# Designing a minibinder for methyltransferase CmcJ

The target is the bacterial methyltransferase CmcJ.

Target sequence: MPTVSSLLYYSAPLTPGGRDDDWCIDAVSRPPEALFNFRKVPHRTAVTDVRDGTVSPTLDGMGFEMAVAPTRADQRALLEGSAPAVERYQRETEELLTGLTGADAVEFFDVTLRREHGDAPADPAHQSPHLRVHVDQSPRSAWARAVDTAGPGRRFSRFQIINVWRPLIEPVRNFPLALCDYRSLDPAADLVVTRLDFPAWLKDRENYSVRHNPGHRWYHWGALSPDEALIFKCYDSASLGLARTGHGPEDDGTAGDGTDAGGRAAAGPRRGGLVDTAGLSPHTAFFDEEGPTTGHLRISLEMRALIFHD

Starting binder sequence: MKTIEEKQGKEKEIIDFLKMRLEPFKGDKAAHNSVLDSYHEVILMPFDMFGLDDDVLYNAAKELR

All structures and binding effects here are model predictions, and experiments might show otherwise.

## Round 1

Problem: The binder mutation is D to Y at position 48, in helix 2. D48 forms a salt bridge with target R114 and a backbone hydrogen bond with target R304. Can tyrosine substitute?

Solution: Predicted affinity is lower, so D48 stays. The model cannot place this variant confidently, but losing the charge that pairs with R114 is a plausible cause.

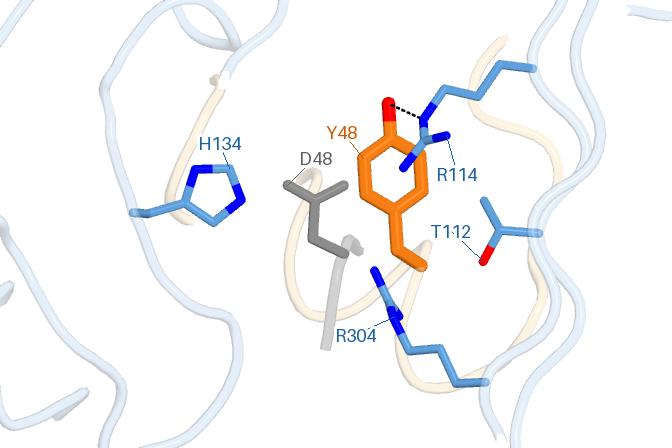
D to Y at position 48, with the old side chain gray, the new one orange, and target T112, R114, H134 and R304 blue. Dashes in these pictures mark polar contacts in a single prediction; the description keeps to bonds found in a majority of the models.

## Round 2

Problem: Helix 2 takes A to S at position 31, S to A at position 38 and I to M at position 43. A31 has no stable contact, S38 hydrogen-bonds to the backbone of target P32, and I43 touches target F198. What follows?

Solution: The set is predicted to be harmless but offers no gain, so the starting design stays. In a shifted pose, S31 meets target P32, A38 meets target F36, and M43 makes a backbone hydrogen bond with target R114. These gains may offset losses, including binder Y39's packing.

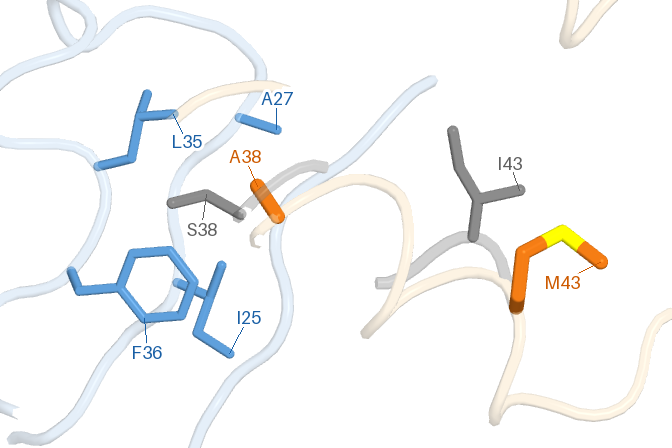
S to A at position 38 and I to M at position 43 near target I25, A27, L35 and F36, with the old binder overlaid on the new pose.

## Round 3

Problem: Binder D54, in helix 3, pairs with target R114. What does D to V at position 54 do?

Solution: The mutation is computed to be unfavorable and is dropped. No reliable pose emerges, though the result suggests that this basic patch prefers an acidic partner.

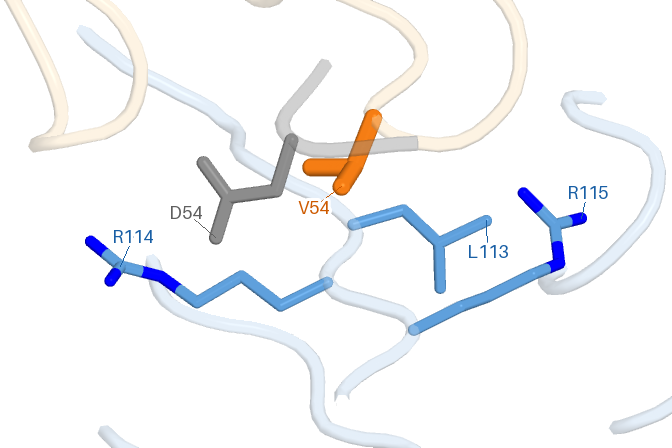
D to V at position 54, with target L113, R114 and R115.

## Round 4

Problem: Binder M45, in helix 2, lies against target I25, L196 and N207. How does M to I at position 45 fare?

Solution: The modelled interface improves, making this the best design so far. I45 keeps I25 and L196 and trades polar N207 for target F198. A shorter, branched side chain probably fits this hydrophobic patch more snugly.

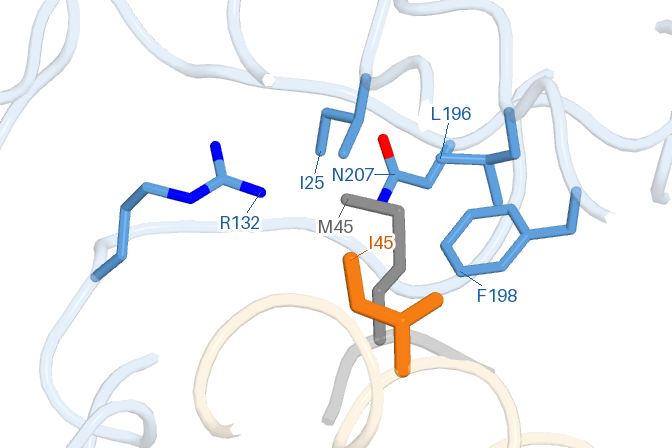
M to I at position 45, with target I25, L196, F198 and N207.

## Round 5

Problem: Binder E41, in helix 2, touches target F36 and forms a salt bridge with target K40. What comes of E to W at position 41?

Solution: The variant is less likely to bind, by the model, and E41 stays. W41 rests on target P129, while binder I45 loses target F198. The ring apparently cannot repay the lost charge pair and packing.

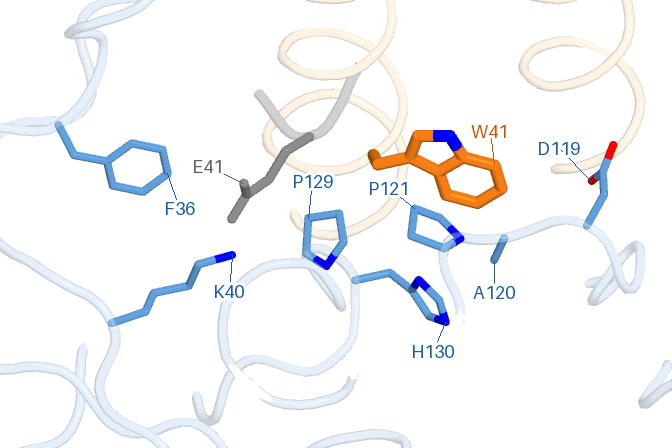
E to W at position 41, with target F36, K40 and P129.

## Round 6

Problem: The binder takes I to K at position 45 and Y to F at position 58. I45 contacts target I25, L196 and F198, while Y58, in helix 3, contacts target H117. How does the model respond?

Solution: Predicted affinity is far lower, and neither mutation is kept. The pose is too uncertain to interpret. Burying a charge among hydrophobic residues is the likelier cause, but the pair does not isolate it.

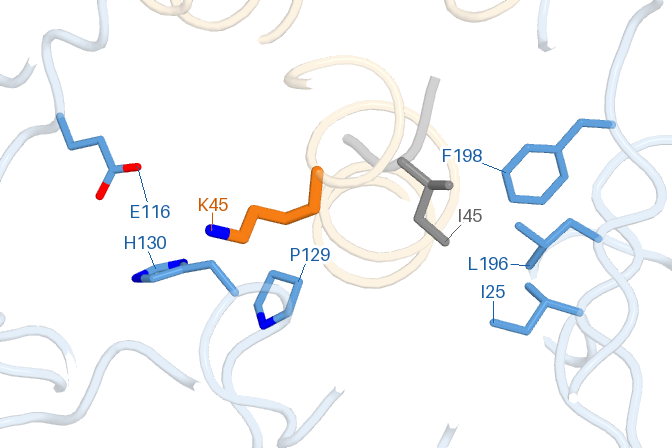
I to K at position 45, with target I25, L196 and F198.

## Round 7

Problem: Binder D53, in the loop before helix 3, forms a salt bridge with target R115. What is the effect of D to S at position 53?

Solution: The modelled interface deteriorates sharply, so D53 remains. S53 only grazes target T112 and L113. Binder D55 picks up a salt bridge with R115, which suggests that a nearby acid cannot replace one at position 53.

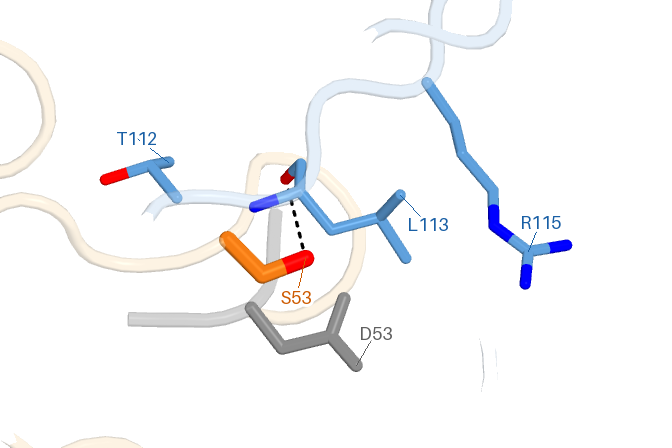
D to S at position 53, with target T112, L113 and R115.

## Round 8

Problem: Binder I14, in helix 1, sits against target W201. Does I to W at position 14 suit this site?

Solution: It is predicted to be harmful and is discarded. W14 meets target F198 and P199, the pose shifts, and binder M1 loses target F109, D110 and V111. The larger ring may push the binder out of register.

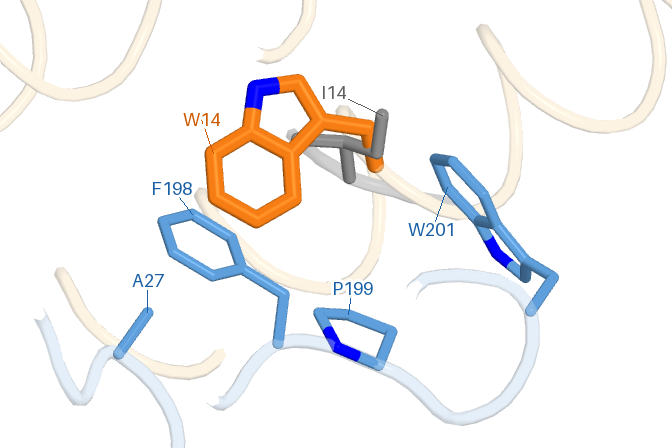
I to W at position 14, with target F198, P199 and W201.

## Round 9

Problem: The binder takes F to E at position 25 and Y to Q at position 58. F25, in helix 1, has no lasting target contact, while Y58 touches target H117. What happens?

Solution: The pair is computed to be unfavorable and is set aside. Neither new residue holds a contact, and binder D55 loses its hydrogen bond to H117. Removing the tyrosine may loosen helix 3, although E25 could also disturb the binder's fold.

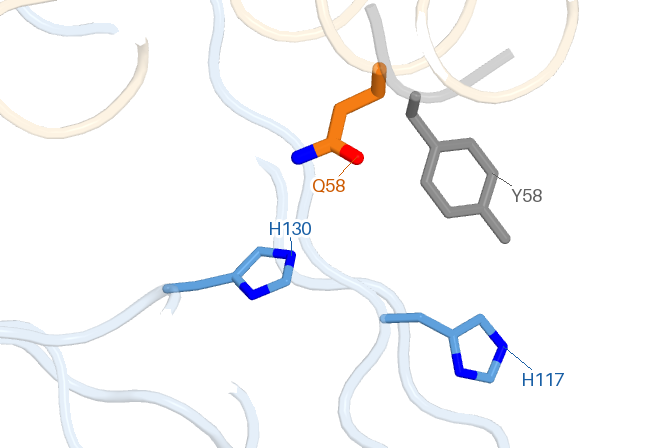
Y to Q at position 58, with target H117 and H130.

## Round 10

Problem: Helix 2 takes I to L at position 43 and F to L at position 50. I43 currently lacks a stable contact, and F50 lies on target W201 and L202. How do two leucines compare?

Solution: Predicted affinity is much higher, and this becomes the best design so far. L43 reaches W201, L50 keeps L202, and binder D48 gains target H130. The leucines may fit this hydrophobic surface better, though neither can be credited alone.

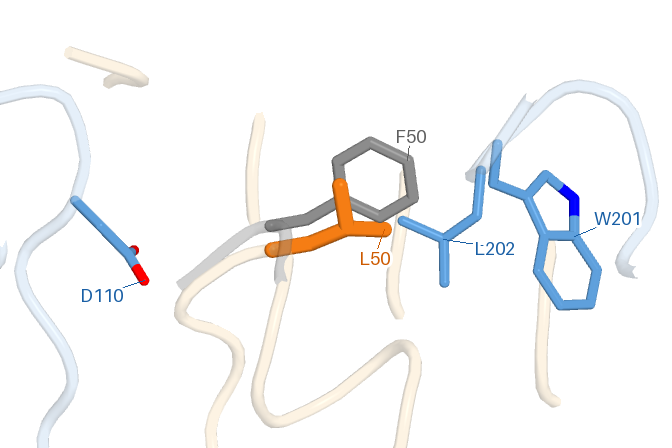
F to L at position 50, with target D110, W201 and L202.

## Round 11

Problem: The binder takes R to K at position 21 in helix 1, plus V to A at position 35 and M to Q at position 49 in helix 2. R21 hydrogen-bonds to the backbone of target V28, V35 touches target P32, and M49 touches target L196 and L202. What is the net effect?

Solution: The trio is predicted to be helpful and is carried forward. K21 and A35 keep the old contacts. Q49 retains the packing and adds hydrogen bonds involving backbone atoms with target D136 and R205. These may explain the gain, but Q49 is not tested alone.

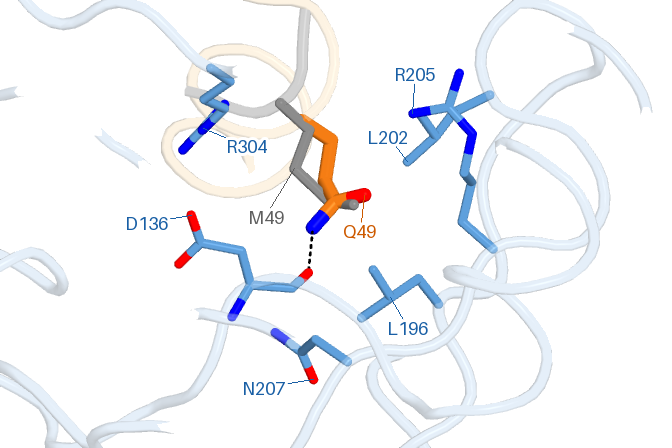
M to Q at position 49, with target D136, L196, L202 and R205.

## Round 12

Problem: The binder takes F to L at position 17 and S to N at position 38. F17, in helix 1, spans target A27, P199 and W201, while S38 touches target P32 and hydrogen-bonds to its backbone. Which way does the prediction move?

Solution: Binding is less likely, by the model, so both are dropped. N38 preserves the serine's contacts, but L17 loses A27 and binder L43 loses target F198. Thinner hydrophobic packing may be responsible.

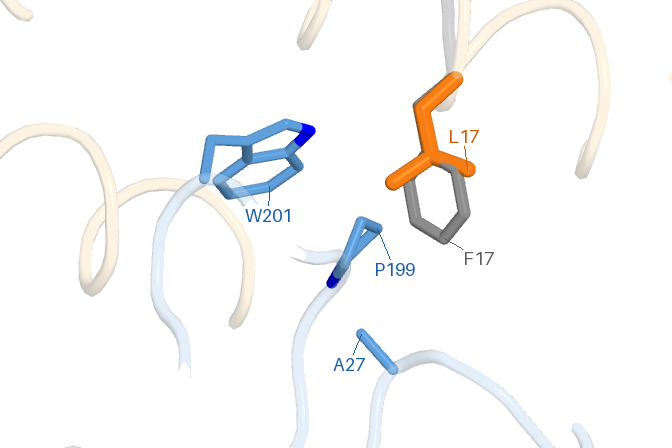
F to L at position 17, with target A27, P199 and W201.

## Round 13

Problem: The binder takes E to D at position 41 and D to P at position 48. E41 touches target F36 and P129 and pairs with K40. D48 pairs with target R114 and R304, close to acidic D136 and E302. How does this combination fare?

Solution: The modelled interface deteriorates, and neither is kept. D41 retains only P129, while P48 rests against target D110, T112 and R304. Lost salt bridges at both positions probably contribute, and proline may strain the helix.

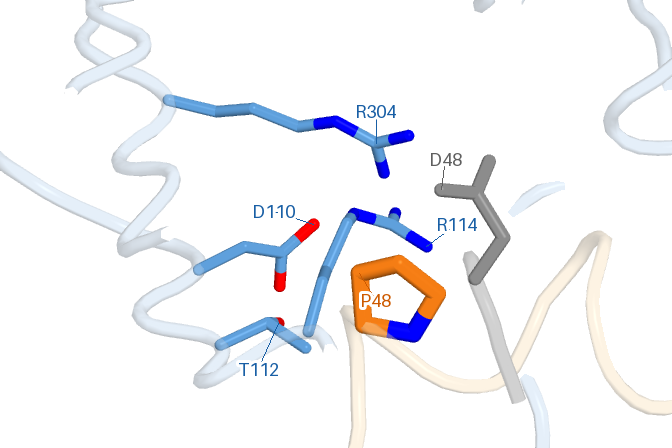
D to P at position 48, with target D110, T112, R114 and R304.

## Round 14

Problem: The binder takes L to I at position 44, L to K at position 50 and D to E at position 55. In helix 2, L44 touches target P129 and L50 touches target L202. In helix 3, D55 lies against target R115 and hydrogen-bonds to H117. What results?

Solution: The set is computed to be strongly unfavorable and is discarded. I44 adds target H130 and E55 pairs with R115, but K50 leaves L202 and only brushes target D110. Losing that hydrophobic contact is a plausible cause, though the other mutations may contribute.

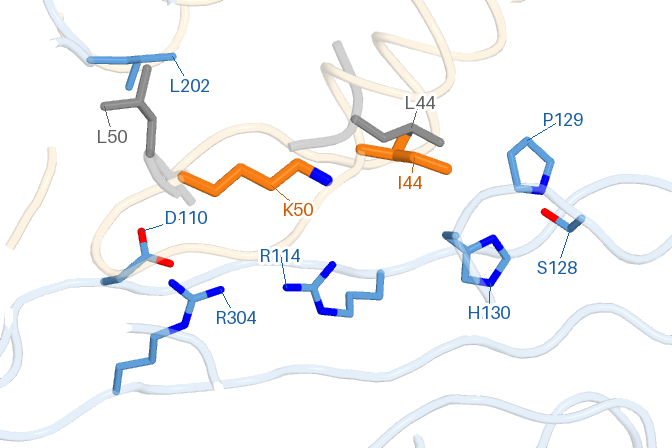
L to K at position 50 and L to I at position 44, with target D110, P129, H130 and L202.

## Round 15

Problem: The binder takes I to N at position 4, E to W at position 13 and G to D at position 51. In helix 1, I4 touches target G81 and E13 touches target W201. Loop residue G51 skims target D110, V111 and T112. What does the model predict?

Solution: Predicted affinity is far lower, and all three are dropped. The pose shifts, with W13 covering target P199, A200 and W201, N4 losing contact, and D51 sitting near D110. Repulsion between these acids may contribute, as may binder M1's departure from target F108, F109 and D110.

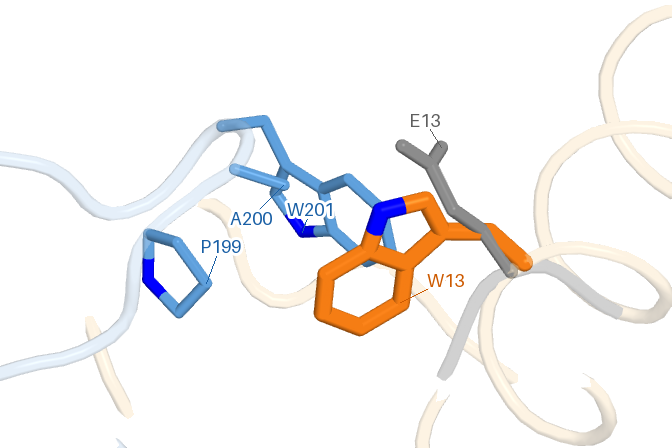
E to W at position 13, with target P199, A200 and W201.

## What this target wants from a binder

The best design overall comes from round 11 and has far higher predicted affinity than the start. It carries K21, A35, L43, I45, Q49 and L50.

Final binder sequence: MKTIEEKQGKEKEIIDFLKMKLEPFKGDKAAHNSALDSYHEVLLIPFDQLGLDDDVLYNAAKELR

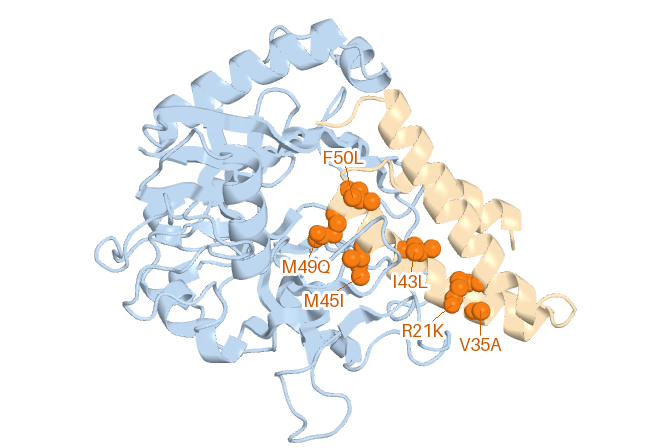
The final complex, with the target pale blue, the binder pale orange, and side chains that differ from the start as orange spheres.

The predictions favor medium-sized aliphatic side chains at binder positions 43, 45 and 50, facing target I25, L196, F198 and L202. Beside them, binder Q49 combines packing with hydrogen bonds. They also favor keeping binder I14 and F17 against target W201, and possibly binder Y58 against target H117.

Around this packing, the model prefers well-placed acids: binder E41 for target K40, D48 for target R114 and R304, and especially D53 for target R115. Binder D54, which finally hydrogen-bonds to target H130, is also preferred over valine.

The predictions argue against removing these acids or placing a bulky ring at position 14. With less certainty, because the mutations come in groups, they also disfavor lysine at positions 45 and 50 and an acid at position 51, beside target D110.